The target is the regulatory protein RecX from Pasteurellaceae.

Target sequence: MGFLDGLGKLAGAAMNEIKEAGERSKVYKQEMLDKSDYELARIFKRDNSLSPIRAGAALQELKSRGYNQDEIKEMVRNA

Starting binder sequence: NLLSSSSSSDSAALALAKMIFDAKKAVENGEEVKDPLEQALLKKMKEDDSREIVEFLSGYEKDMKAILQ

The two are predicted to dock like this:
């Protein structure tokens, strides 16, 4: 009787986590706008396991600046 | 013992977004989603009209993996 209610609550909690992550992503994307290419690559290198959404925002900013995947890989390696 | 970096709330949200996105793609390809949790997540995404944010977050994991390999 209650396991379908439990799945509904779990799905609701999961969607709340996703929405909150989306809000964090918006804040991080604003923070990246004034950072240098080197600093963005550094953020990705340090944060990809500890703060993946922040690292993802740094990566998106590098892509928006026109760098391709191979260029970004090299920048991260050198940062 | 000490691998707490993989348990951050960011990681949980990205893993959930990937799970939902993959289930959505499976349905679009005519596949059956049998897992009750995945079914509940897809229903909730539709109810909350959260398709865009799920797609957006699921892209982070793909893009990051491409850089880290």

All structures and binding outcomes described here are computed predictions, and none is an experimental measurement.

## Step 1: A13V

A13, in the binder's first helix, only grazes target E17, I18 and A21. If A13V is applied, binding is predicted to go down. Valine sits more firmly against E17 and I18, but binder D10 loses its hydrogen bond to the backbone of target I53. The branched side chain may nudge the helix out of place, and alanine stays.

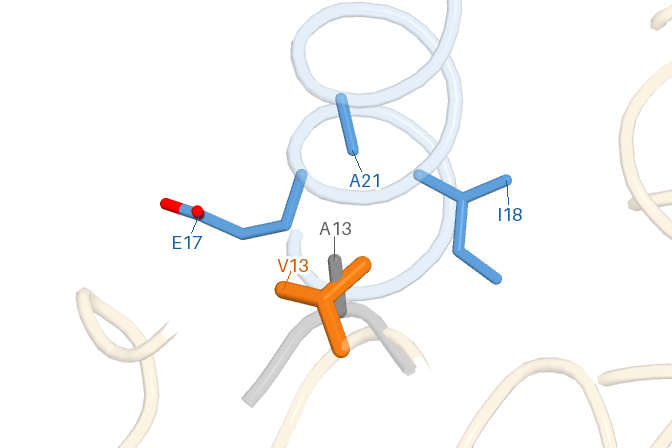
A13V beside target E17, I18 and A21, with the old side chain gray, the new one orange and target residues blue. In every panel, a dashed line is a polar contact in that particular model; the discussion ignores those that don't recur across predictions.

## Step 2: I53D

The binder's I53, in its third helix, rests against target I18 and G22. With I53D applied, binding is presumably maintained. Aspartate only brushes I18, K19 and G22, although lying near the positive K19 might offset the lost hydrophobic contact. The substitution is not kept.

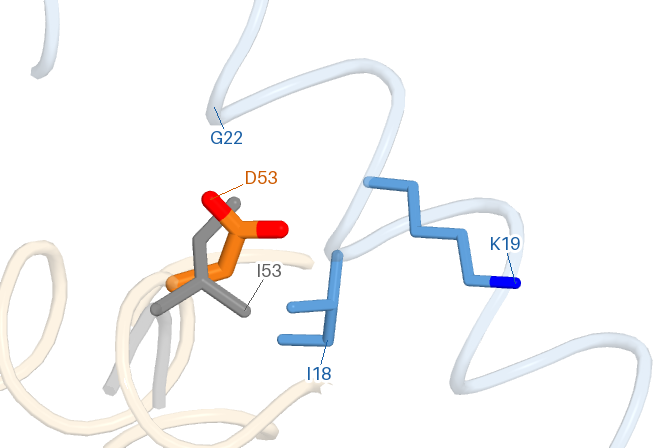
I53D with target I18, K19 and G22.

## Step 3: L41E and A66V

Binder L41, in the second helix, lies against target A11, while A66, in the third, skims target Q69 and K73. With L41E and A66V together, the model expects much looser binding. It cannot place the binder reliably, so the new contacts are unknown. A charge against a nonpolar surface is a plausible cause, but the effects cannot be separated. Both substitutions are dropped.

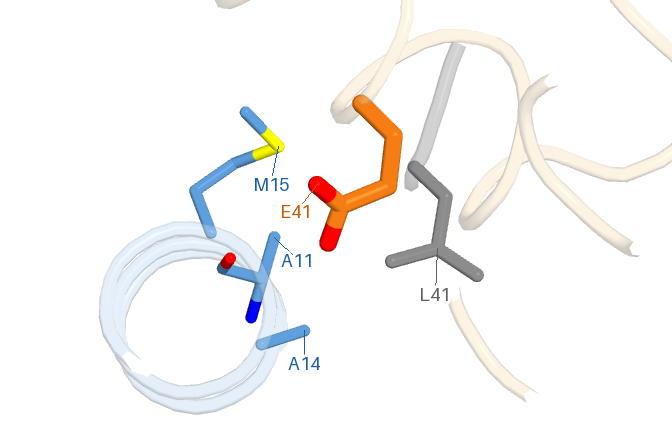
L41E with target A11, A14 and M15.

## Step 4: D10E and I20T

In the binder's first helix, D10 forms a salt bridge with target R24, touches P52 and I53, and hydrogen-bonds to the I53 backbone. Binder I20 has slight contact with target M15 and I18. The predicted outcome for D10E with I20T, compared with the best design so far, is a gain.

Glutamate keeps the aspartate's interactions and, being one carbon longer, adds hydrogen bonds to target Y28 and S51. T20 only brushes I18, while binder A17 settles against that residue. The wider polar network may help, though neither substitution is tested alone. Both are carried forward.

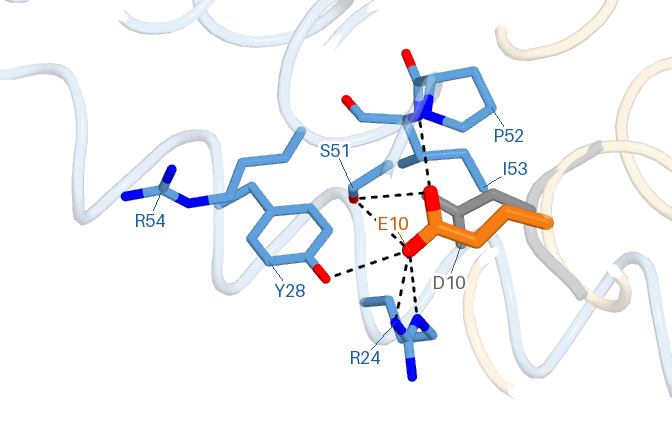
D10E with target R24, Y28, S51, P52 and I53.

## Step 5: P36K and L57P

Binder P36, in the second helix, grazes target L7, and L57, in the third, nestles against target I18 and A21. Introducing P36K and L57P sharply decreases predicted affinity. K36 remains peripheral, P57 has no lasting contact with the target, and binder Y60 loses its hydrogen bond to target S25. Proline removes a hydrophobic side chain and tends to distort helices, making it the likelier cause. Neither substitution is kept.

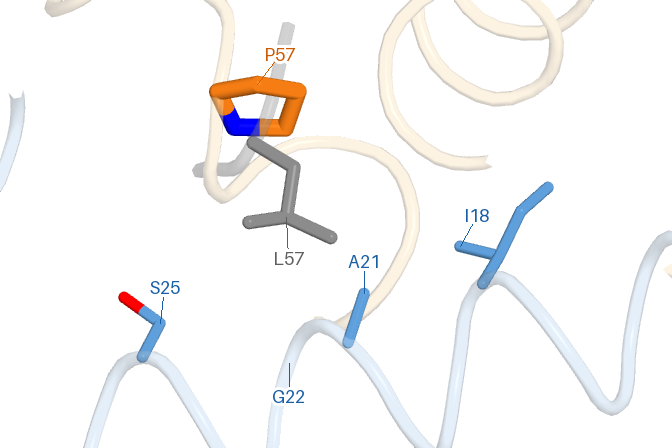
L57P with target I18, A21, G22 and S25.

## Step 6: L57A

Here binder L57, with its contacts to target I18 and A21, changes alone. If L57A is applied, binding is expected to fall steeply. Alanine scarcely reaches I18, and binder I53 and M64 lose contact with target G22 and G56, respectively. Because alanine suits helices, the loss suggests that leucine's nonpolar bulk itself matters. Leucine stays.

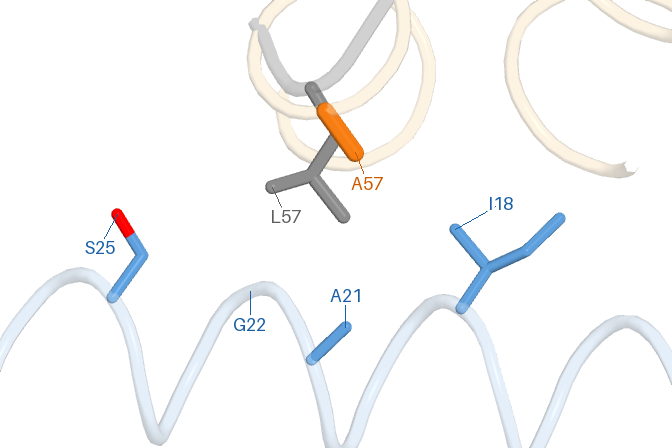
L57A with target I18, A21, G22 and S25.

## Step 7: S11A

Binder S11, in the first helix, makes only glancing contact with target P52. With S11A applied, predicted binding is essentially unchanged. Alanine touches P52 just as lightly, so the serine hydroxyl appears to contribute little. The substitution is not adopted.

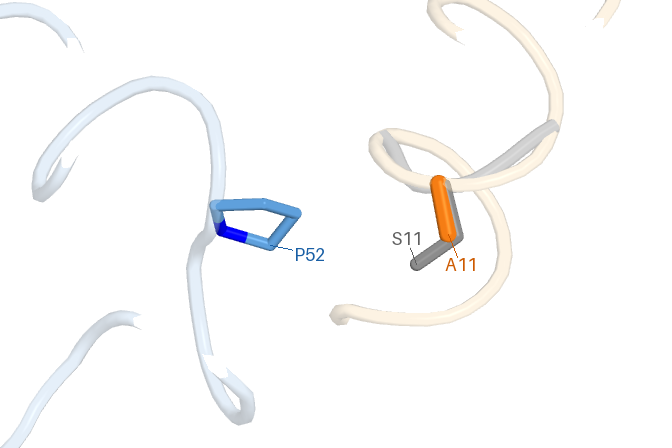
S11A beside target P52.

## Step 8: S7M and L14Y

In the binder's first helix, S7 hydrogen-bonds to the backbone of target S49 and L50 and leans on L50, while L14 covers target P52 and I53. Given S7M and L14Y, the binder is modelled to bind far more loosely.

M7 finds no stable partner, Y14 retains only P52, and binder E10 loses both its P52 contact and its bond to the target I53 backbone. Tyrosine may be too bulky here, though the loss of serine's hydrogen bonds could also contribute. Both substitutions are discarded.

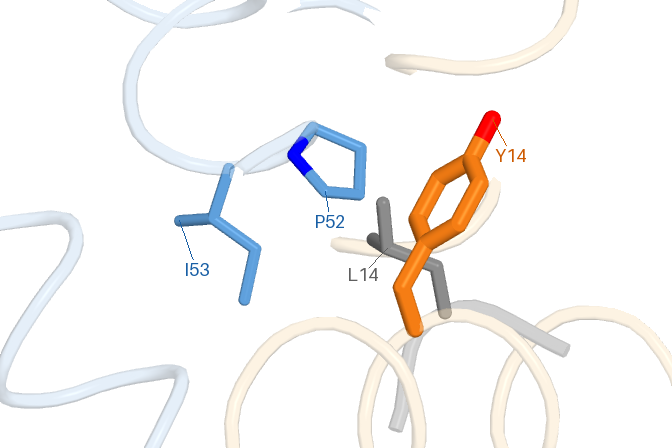
L14Y with target P52 and I53.

## Step 9: A40L and Y60H

Binder A40, in the second helix, lightly touches target L7 and A11. Y60, in the third, hydrogen-bonds to target S25 and lies against I53, G56 and Q60. The computed outcome for A40L with Y60H is a wash. L40 makes firmer contact with L7, whereas H60 only skims G56. A gain may cancel a loss, or neither change may matter much. Neither is retained.

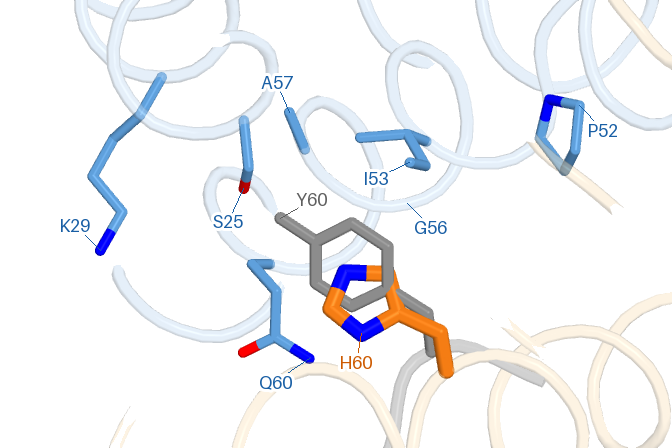
Y60H with target S25, I53, G56 and Q60.

## Step 10: Y60M

Binder Y60, still bonded to target S25 and touching I53, G56 and Q60, now changes alone. Introducing Y60M increases predicted affinity. Methionine gives up S25 and Q60 but keeps I53 and G56. Nearby, binder F56 gains contact with target S25, and binder M64 with target L59.

A flexible, nonpolar chain may fit this surface better than either ring, and the tyrosine's hydrogen bond appears dispensable. Y60M joins the best design so far.

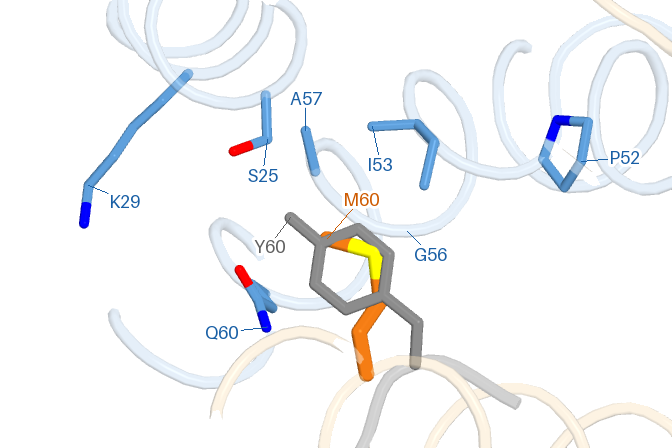
Y60M with target S25, I53, G56 and Q60.

## Step 11: N1Q

N1, at the binder's amino terminus, has no persistent contact with the target. If N1Q is applied, binding is predicted to stay flat. Glutamine likewise finds no partner, as suits a position outside the interface. The substitution is not kept.

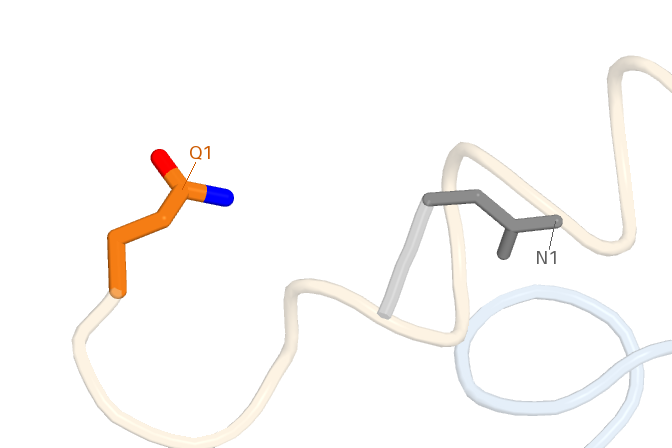
N1Q, with the old binder overlaid on the new pose and no target residue near enough to draw.

## Step 12: A40F

In the best design so far, binder A40 rests on target L7. With A40F applied, binding is presumably maintained. Phenylalanine spreads over target L4, L7 and G8, and binder P36 and L37 gain contacts too. The contacts do not explain why this larger footprint brings no benefit. Alanine remains.

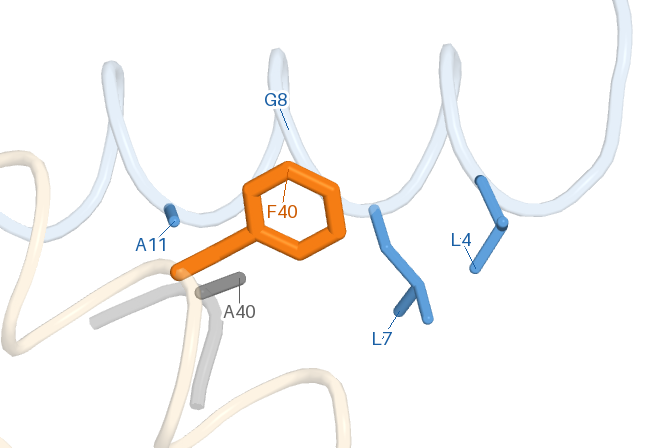
A40F with target L4, L7, G8 and A11.

## Step 13: A13H and Q69W

Binder A13 grazes target E17, I18 and A21, and the binder's terminal Q69 brushes target K73. With A13H and Q69W, much looser binding is expected. H13 hydrogen-bonds to E17 and presses against A21, but binder S9 loses its own bond to E17. W69 stays marginal. Together with step 1, this suggests little room at position 13, although a cost from tryptophan cannot be excluded. Both are dropped.

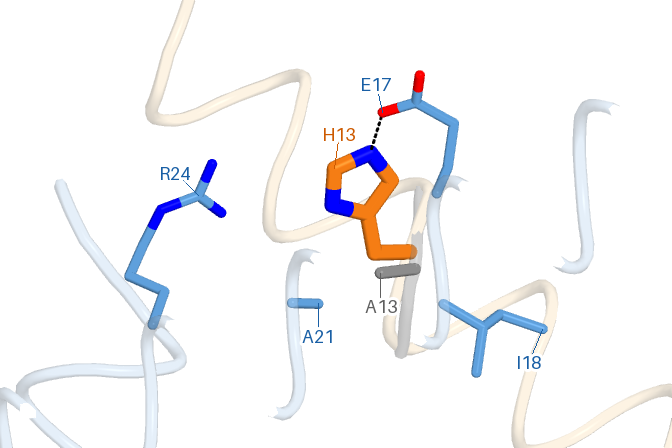
A13H with target E17, I18, A21 and R24.

## Step 14: E10D and S11A

Binder E10 pairs with target R24 and hydrogen-bonds to Y28, S51 and the I53 backbone, while S11 skims target P52. The predicted outcome for E10D with S11A is little change. Aspartate loses Y28 and S51 but keeps the salt bridge and backbone bond, and the new alanine still only skims P52.

Since S11A alone made little difference, either acid seems adequate in this design. That cautions against crediting the gain in step 4 to glutamate alone. E10 and S11 stay.

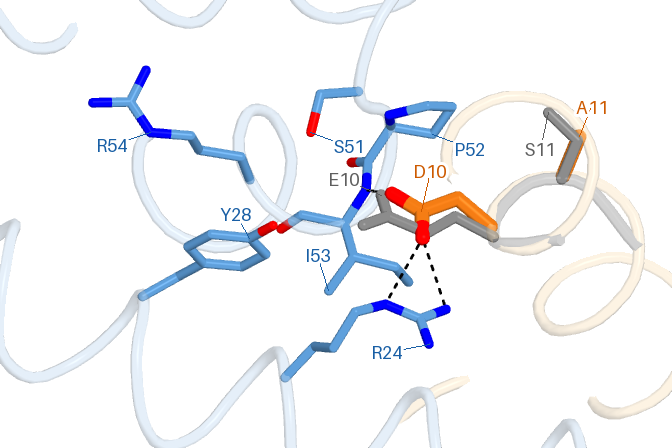
E10D and S11A with target R24, Y28, S51, P52 and I53.

## Step 15: A17Y and L41V

Binder A17, in the first helix, sits against target I18, and binder L41 against target A11. Introducing A17Y and L41V greatly decreases predicted affinity. Both new residues keep those partners, while binder S7 slips off target L50 and binder I53 off target G22. Tyrosine may crowd the interface, or valine may fill its space poorly, but the contacts do not settle which. Neither is kept.

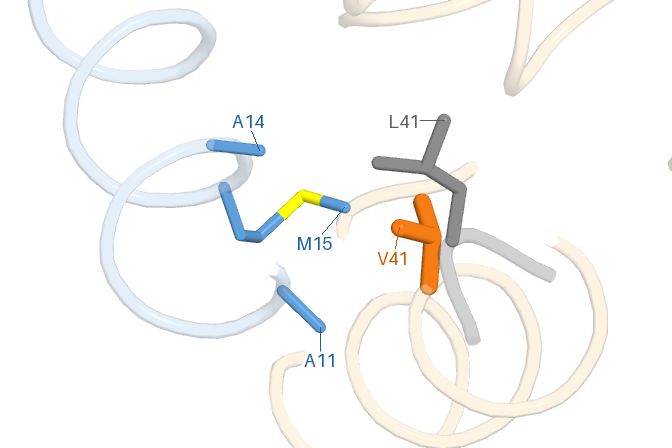
L41V with target A11, A14 and M15.

## Step 16: S7I

Binder S7 hydrogen-bonds to the backbone of target S49 and touches L50. If S7I is applied, computed binding stays about level. Isoleucine keeps the L50 contact without the hydrogen bond, so that bond seems optional. This points toward L14Y in step 8, although methionine may behave differently from isoleucine. Serine stays.

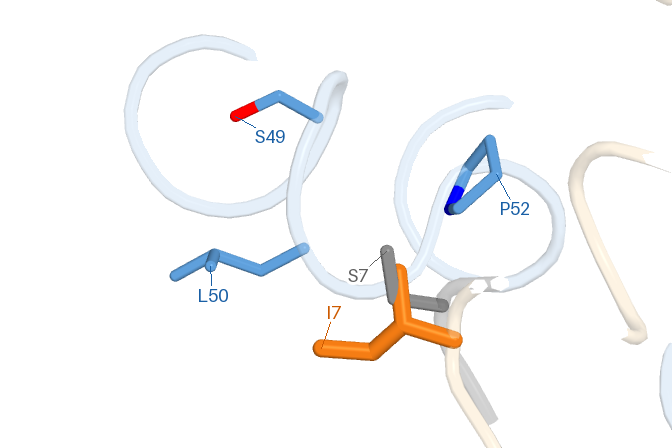
S7I with target S49, L50 and P52.

## What the target favors

The best design overall is the one from step 10, carrying D10E, I20T and Y60M. Its modelled interface is confident, and its predicted binding is far better than that of the starting design.

Final binder sequence: NLLSSSSSSESAALALAKMTFDAKKAVENGEEVKDPLEQALLKKMKEDDSREIVEFLSGMEKDMKAILQ

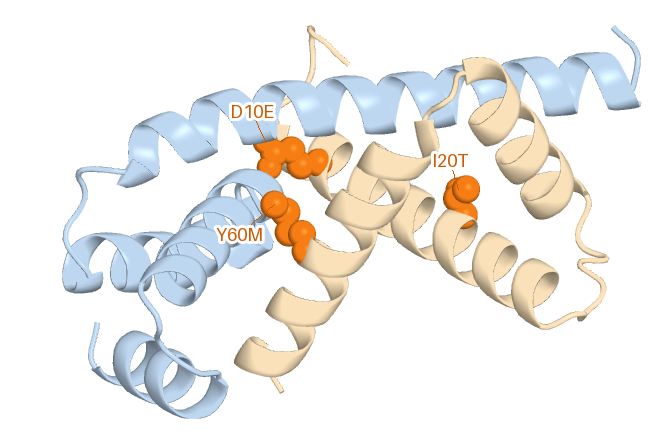
The final complex, with the target pale blue, the binder pale orange and side chains that differ from the start as orange spheres.

The predictions favor a largely nonpolar interface with well-matched side chain sizes. The clearest preferences are leucine at binder position 57, against target I18, and methionine at 60, against target I53 and G56. Position 13 does best with a small residue. Position 10 accepts either acid, pairing with target R24 and bonding to the I53 backbone.

Binder L14, A17 and L41 are worth keeping, though the evidence comes only from paired substitutions. Binder M64, I67 and L68 cover the patch around target F44, and binder D48 and D63 form salt bridges with target K19 and K63, but none of these is varied. Binder positions 1, 7, 11, 40 and 53 tolerate at least some change.

The predictions argue against shortening L57 or replacing it with proline, and against enlarging A13. More tentatively, they disfavor aromatic rings at 14 and 17 and a charged or smaller residue at 41. Extra contacts alone do not reliably improve predicted binding, especially when they displace a neighbor's interactions.